The binder covers a patch of the clostridial DNA replication protein DnaC where exposed strands and proline-bearing loops lie between helices, offering hydrophobic surface bordered by charged side chains.

The target sequence: MVSDDGHQMVRQCRCAELRRQKALVERLFRQARIPKRFAGKRFDNFEVKRQERAWQVAKRYAEQYKTLKDKPQNGLCFVGPPGTGKSHLAYAILNELLPQQVVAVSGTVPDLLDSLRPKGGGNAEAEDRLELLKTAELVVLDDLGAERDSPWATERIYLIINARYAEQLPTIITSNLPLEELETGADGEVNLAWERIVSRIWEMCYVVIMDGDDYRRKDD

The starting design, a 66-residue minibinder: MDFSFKLLYRFGSLSSYFFGNPEKYKKFRKAFKKIFKEYRKNKKKFEFDEEEVYKVFLEIIKKELS

A model of the two together, with the target as the first chain:
């Protein structure tokens, strides 16, 4: 027991459980911190002009997180072309929530999947990392979809999404493609696992689609 | 990106107007799935007739959000 007598055990047990989970995140995911590129991303330094509605949704989500996290639909999924600000908004939310003691695991999907591969003398840490992604208070999955042609990667994403869906745990996701586009492979054939993943994302997240051109392209 | 894919994102961006309204968001989800199905089914045809694409997507939105 972390605190002394006289306190309500239910409240004290929840605080202790969150502290234990935070310690596990720090031990198992040395990248529990927001990447340097995104450490400075906040709502007040976002280019709002073209994405005002998405910005308002993300800001409202962060402000109402304590109420929203207990609802069946308690995540956000930002979808749009590269350069529309999806990751900025996802990490702006995280930067608002971390000081409030929200326990989160975040990263790009390729980085998170790499952390799930067995390394050295066994699978124990990889299995513990997968379990933490399935159970952590908040998970941010940045850049979902590039991995969909890998059966191993698809299985890992399915396990994570399905577990979080079943336990109604908040999840923030970004994707460069419409979610329905992820349901088909390069051959145009429907992938049943991705159909299930996409269906669950629509139910567990508010899908925020961000319209815009990729301004990094030049006329040639 | 062709104009029908751009219109898909444009109609999709309505999603943010329904934040906090579960009933309208469910209707939007249904509408967007129908719009995407029409996009996929008619991809080549839609590349050449922007007015038809806009009318089709708009009609689906109107019907499902009514």
């Amino acid at each position: 027991m972390v605190s002394d007598d006289g306190h309500q055990m239910v409240r004290q047990c929840r605080c202790a459980e969150l502290r234990r989970q935070k310690a596990l995140v720090e031990r198992l995911f040395r990248q529990a911190r927001i990447p340097k590129r995104f450490a400075g991303k906040r709502f007040d330094n976002f280019e709002v002009k073209r994405q005002e509605r998405a910005w308002q949704v993300a800001k409202r989500y962060a402000e109402q997180y304590k109420t929203l996290k207990d609802k069946p639909q308690n995540g956000l999924c930002f979808v749009g072309p590269p350069g529309t600000g999806k990751s900025h908004l996802a990490y702006a939310i995280l930067n608002e929530l971390l000081p409030q003691q929200v326990v989160a695991v975040s990263g790009t999907v390729p980085d998170l999947l790499d952390s799930l591969r067995p390394k050295g003398g066994g699978n124990a840490e990889a299995e513990d990392r997968l379990e933490l992604l399935k159970t952590a208070e908040l998970v941010v999955l940045d850049d979902l979809g590039a991995e969909r042609d890998s059966p191993w990667a698809t299985e890992r994403i399915y396990l994570i999404i399905n577990a979080r869906y079943a336990e109604q745990l908040p999840t923030i996701i970004t994707s460069n493609l419409p979610l329905e586009e992820l349901e088909t492979g390069a051959d145009g054939e429907v992938n049943l696992a991705w159909e299930r993943i996409v269906s669950r994302i629509w139910e567990m997240c508010y899908v925020v689609i961000m319209d815009g051109d990729d301004y990094r392209r030049k006329d040639d | 990106m062709d104009f029908s894919f751009k219109l898909l994102y444009r109609f999709g961006s309505l999603s943010s107007y329904f934040f906090g309204n579960p009933e309208k968001y469910k209707k939007f989800r249904k509408a967007f799935k129908k719009i995407f199905k029409e996009y996929r089914k008619n991809k080549k045809k839609f590349e050449f007739d922007e007015e038809e694409v806009y009318k089709v997507f708009l009609e689906i939105i109107k019907k499902e959000l009514s």

No binder here has been made or assayed; every structure and outcome is computed. All edits are to the binder, and each variant is compared with the reference, the best design so far.

The first variant has phenylalanine in place of Leu8 and alanine in place of Phe28, residues that graze target Pro178 and Trp202, respectively. It scores far below the starting design and cannot be placed reliably. Added bulk in the first helix or lost bulk in the second could be responsible.

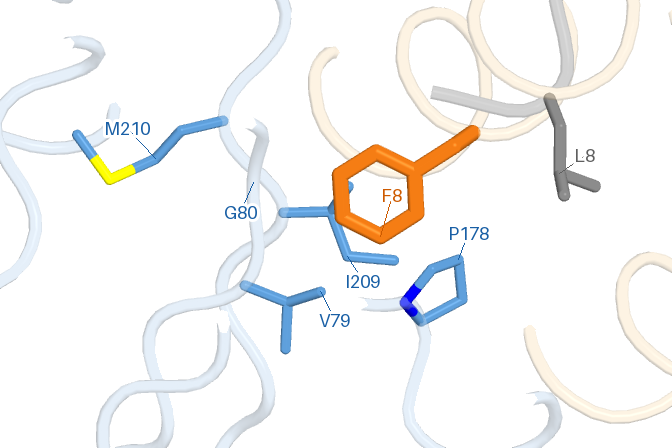
Phenylalanine in place of Leu8, overlaid on the earlier pose near target Pro178 and Ile209, with the old side chain gray, the new orange and target residues blue. These views use one predicted model apiece and draw its polar contacts as dashes; only those that persist from model to model count as bonds in the text.

Next come phenylalanine in place of Tyr9 and tyrosine in place of Phe36. Tyr9 lies on target Val79, Gly80, Pro81, Pro178 and Ile209 and hydrogen-bonds to the Asn176 backbone; Phe36 rests against target Glu180 and Glu181. The pair is predicted to be helpful and enters the reference. Phe9 gives up Asn176 and Ile209 but keeps the other contacts, while Tyr36 adds a hydrogen bond to Glu181. A hydroxyl may be more useful beside carboxylates than among prolines, though neither edit is isolated.

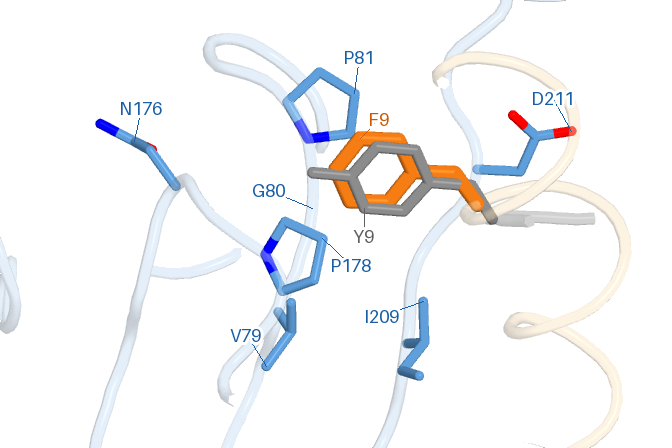
Phenylalanine in place of Tyr9, with target Val79, Pro81, Asn176 and Pro178.

Valine in place of Phe5, which sits on target Pro178, accompanies lysine in place of Arg10, whose salt bridge has moved from target Asp211 to Asp220 in this reference. Predicted binding is much weaker. Val5 makes no lasting contact and Lys10 only brushes Asp211, suggesting that reach matters even when hydrophobicity or charge is preserved.

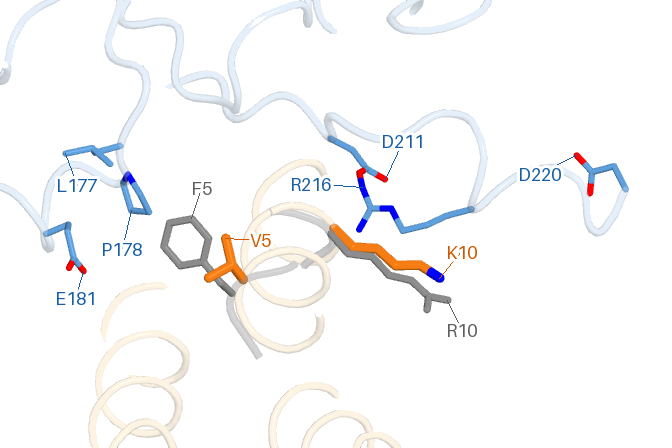
Valine in place of Phe5 and lysine in place of Arg10, with target Pro178, Asp211 and Asp220.

Another variant puts phenylalanine in place of both Tyr36, hydrogen-bonded to target Glu181, and Tyr39, which skims that residue. The calculation strongly disfavors it. Phe36 keeps its packing without the hydrogen bond, and Phe39 has no steady partner. This acidic edge appears to prefer hydroxyls, although their separate contributions are unknown.

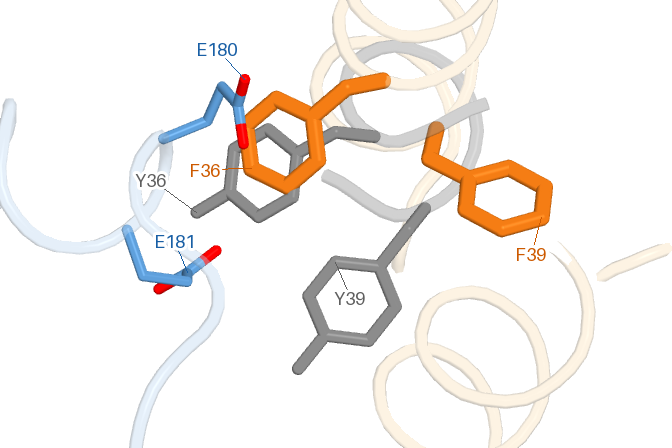
Phenylalanine in place of Tyr36 and Tyr39, beside target Glu180 and Glu181.

Tyrosine is then tried in place of Gly12, which just meets target Ile209, and of Arg40, in light contact with target Glu181, Thr184 and Gly188. This is predicted to be very damaging, and no dependable pose emerges. A ring may not fit where glycine faces the target strand, and a positive charge near Glu181 is also lost.

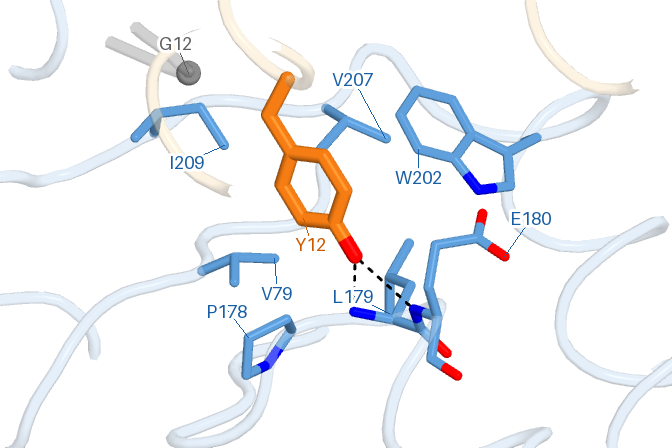
Tyrosine in place of Gly12, with target Val79, Trp202, Val207 and Ile209.

Lysine in place of Arg10, the partner of target Asp220, returns with glutamate in place of Arg40, near target Glu181. The variant scores far below the reference, its placement uncertain. Glu40 might repel the acidic edge, and Lys10 may be a poorer salt-bridge partner than arginine.

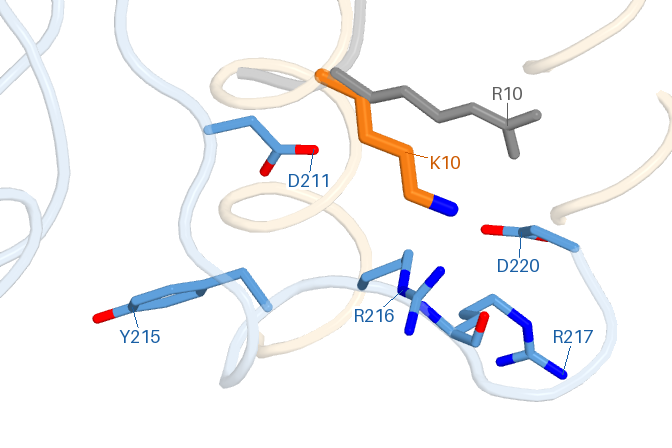
Lysine in place of Arg10, overlaid on the earlier pose near target Asp211 and Asp220.

Proline in place of Tyr17, which leans on target Arg53, is paired with tyrosine in place of Arg40, at the fringe by target Glu181 and Thr184. Predicted binding is far weaker, with no trustworthy pose. Proline could distort the end of the first helix, but Tyr40, common to an earlier setback, is also suspect.

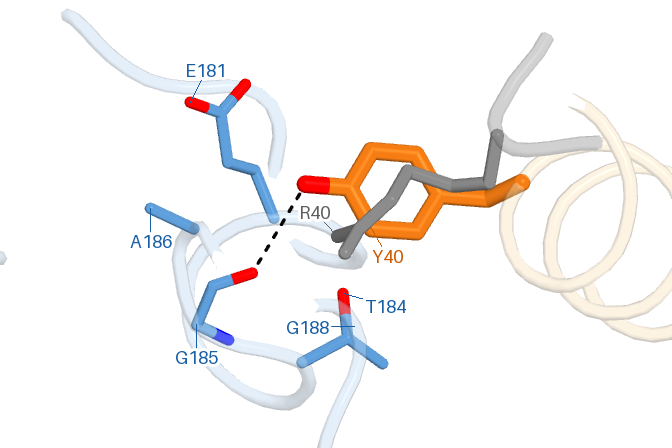
Tyrosine in place of Arg40, near target Glu181, Thr184 and Gly188.

The next variant has arginine in place of Phe9, which covers target Val79, Gly80, Pro81 and Pro178, and lysine in place of Phe32, which meets target Glu180, Trp202 and Ile209. It is predicted to be very harmful. The binder shifts: Arg9 lies against target Pro178 and Tyr215, and Lys32 stays on Trp202 and forms a salt bridge with Glu180. Binder Phe5, Ser15 and Ser16 all lose contacts. The new charge pair probably cannot repay the lost hydrophobic packing.

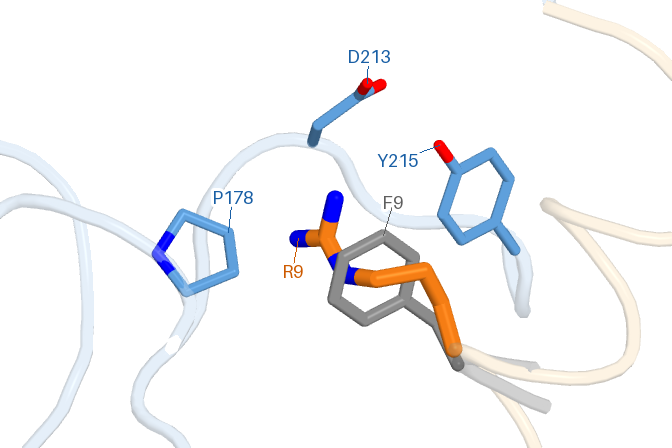
Arginine in place of Phe9, with the old binder overlaid on the new pose near target Pro178 and Tyr215.

Tyrosine in place of Phe19 comes with histidine in place of Tyr25. Phe19, in a loop, rests on target Val57, Arg60 and Tyr206; Tyr25 lies on target Trp202 and Tyr206 and hydrogen-bonds to the Val207 backbone. The calculation favors this variant, which becomes the reference. Tyr19 additionally reaches target Tyr61 and Leu76 and hydrogen-bonds to Gln64. His25 keeps the old contacts, packs against Val207 and hydrogen-bonds to target Gln73, although binder Phe32 leaves Trp202. Both rings plausibly gain by finding polar partners without sacrificing their packing.

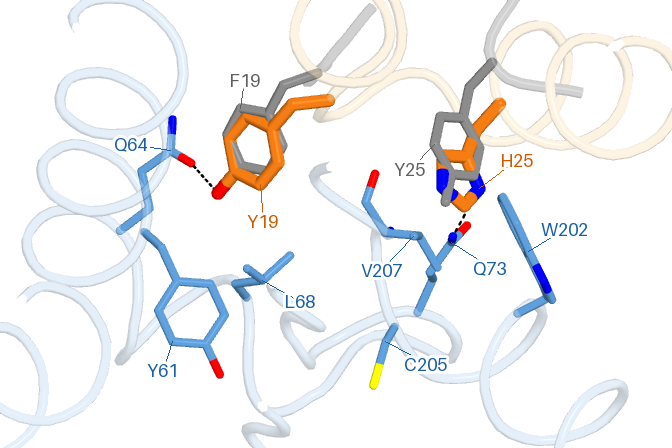
Tyrosine in place of Phe19 and histidine in place of Tyr25, with target Tyr61, Gln64, Gln73 and Trp202.

Lysine in place of Phe5 and arginine in place of Tyr17 replace the rings on target Pro178 and Arg53, respectively. The result scores far below the new reference. In a shifted pose, Lys5 grazes target Leu177 and Glu181, and Arg17 pairs with target Asp220. Binder Leu8 and Phe9 gain packing, but Ser15 and Ser16 lose their hydrogen bonds. Repulsion from Arg53 may help displace the helix.

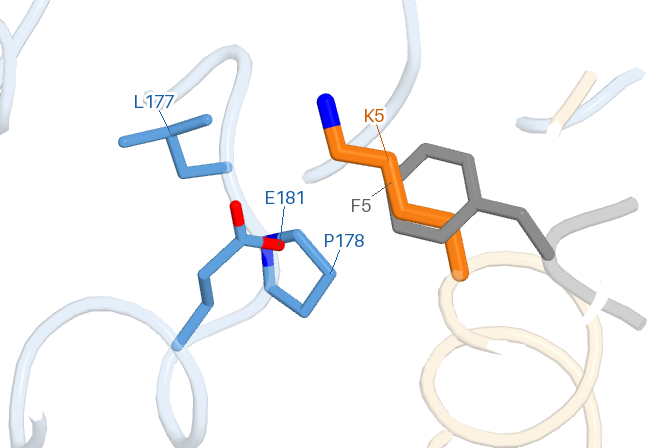
Lysine in place of Phe5, near target Leu177, Pro178 and Glu181.

Ser16 nestles against target Arg53 and hydrogen-bonds to it through the backbone, whereas Lys43 has no steady target contact. With aspartate in place of Ser16 and glutamate in place of Lys43, predicted binding is much weaker and the pose is unresolved. Despite the nearby arginine, this spot may be too enclosed for a carboxylate; the contacts cannot settle the cause.

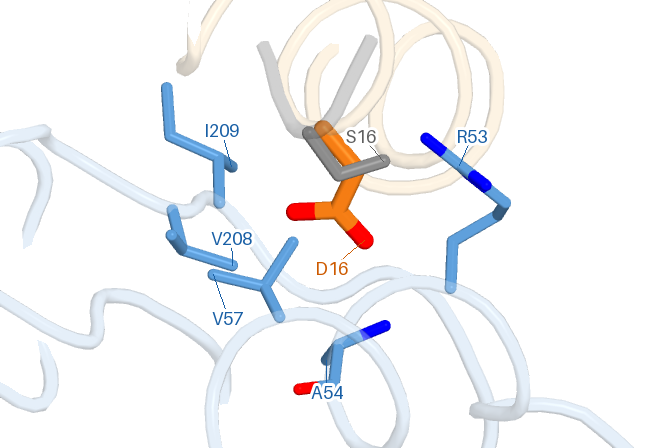
Aspartate in place of Ser16, overlaid on the earlier pose near target Arg53, Val57 and Val208.

Threonine in place of Ser16 and arginine in place of Tyr17 alter both residues lying on target Arg53. The combination is strongly disfavored by the calculation. The binder moves, leaving Thr16 loosely against target Arg53, Tyr206 and Val207 and Arg17 brushing target Arg217. Binder Leu8 and Phe9 again gain packing, but Ser15 loses its hydrogen bond and Tyr19 leaves target Val57 and Arg60. The recurring shift points toward Arg17.

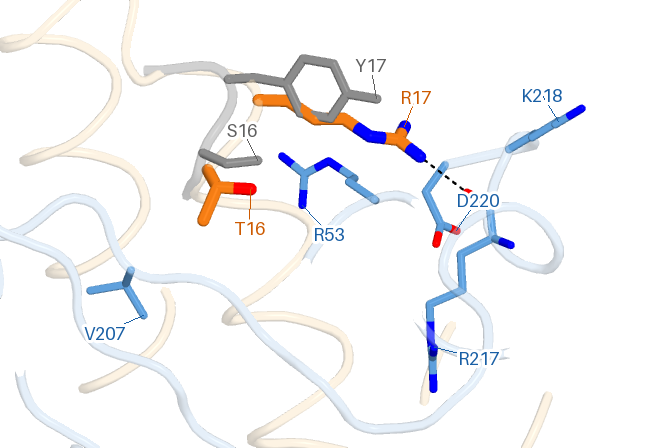
Threonine in place of Ser16 and arginine in place of Tyr17, with the old binder overlaid on the new pose near target Arg53 and Arg217.

Threonine in place of Ser16, on target Arg53, is next combined with proline in place of Glu50, a third-helix residue without steady target contact. These edits are predicted to be tolerated, scoring about level with the reference, and are not carried forward. Thr16 packs against target Arg53 and Ala54 without the backbone hydrogen bond, and binder Phe28 gains target Ile209. An extra methyl group apparently fits, which strengthens the case against Arg17.

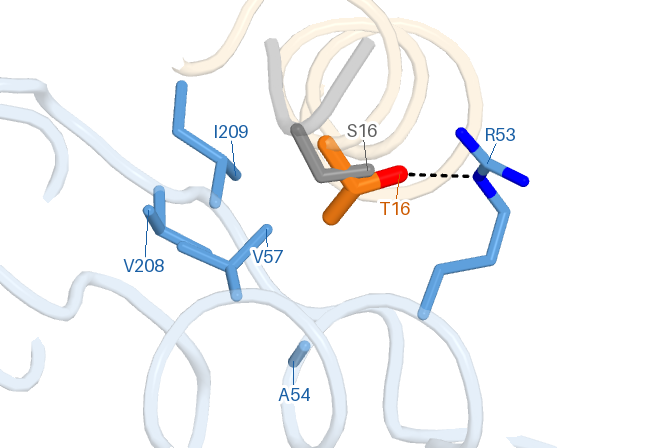
Threonine in place of Ser16, with target Arg53, Ala54 and Val57.

Arginine in place of Tyr17, again at target Arg53, joins asparagine in place of Phe32, which contacts target Glu180 and Ile209. This is predicted to be very harmful. Arg17 finds no steady partner, and Asn32 hydrogen-bonds to Glu180 but leaves Ile209. Binder Ser16 and Tyr19 lose hydrogen bonds, and His25 loses its packing on target Val207. Removing either ring could loosen the interface.

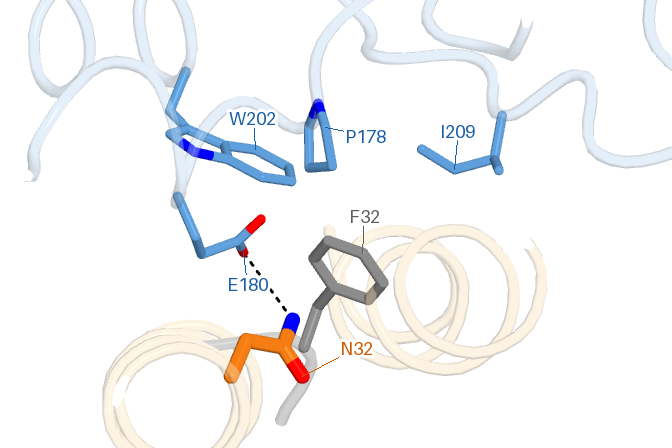
Asparagine in place of Phe32, with target Glu180, Trp202 and Ile209.

Threonine in place of Ser16, beside target Arg53, is also tried with alanine in place of Phe28, which now packs against target Trp202. The variant scores far below the reference and has no reliable pose. Since Thr16 is tolerated alongside Pro50, the likelier cause is losing Phe28, which may support the binder's fold as well as the interface.

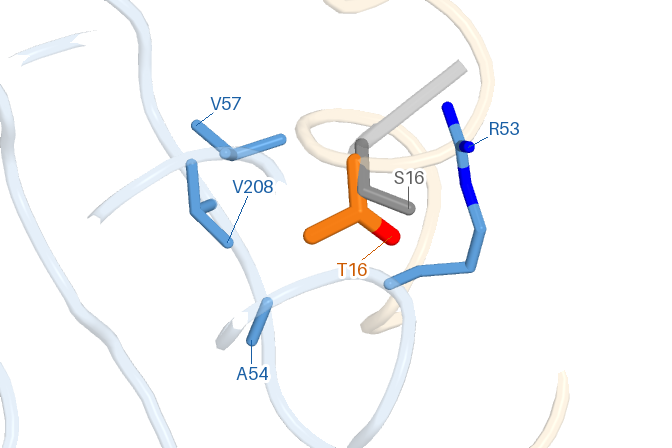
Threonine in place of Ser16, overlaid on the earlier pose near target Arg53, Ala54 and Val208.

The best design overall carries Phe9, Tyr19, His25 and Tyr36. It scores far above the start, and its interface is predicted with confidence.

Its sequence: MDFSFKLLFRFGSLSSYFYGNPEKHKKFRKAFKKIYKEYRKNKKKFEFDEEEVYKVFLEIIKKELS

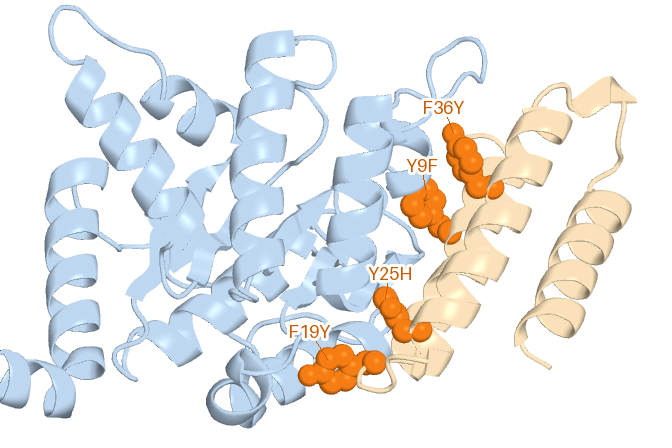
The final complex, with the target pale blue, the binder pale orange and side chains that differ from the start as orange spheres.

The predictions favor a largely aromatic binder face: Phe5 and Phe9 over the target's Pro81 and Pro178 loops, Phe28 and Arg29 on target Trp202, Phe32 on target Ile209, and Tyr17 against target Arg53. At polar borders they favor rings that also hydrogen-bond, with binder Tyr19, His25 and Tyr36 reaching target Gln64, Gln73 and Glu181, respectively. They support keeping binder Arg10 by the target's aspartates, Ser15 bonded to the Ile209 backbone, and a small neutral residue at binder position 16.

The calculation disfavors variants that trade interface rings for small or charged residues, even when a new salt bridge forms. Bulk at binder Gly12, acid at Ser16, and replacing Tyr39 or Arg40 also appear only in disfavored variants. Because all edits come in pairs, these preferences for individual positions remain inferences.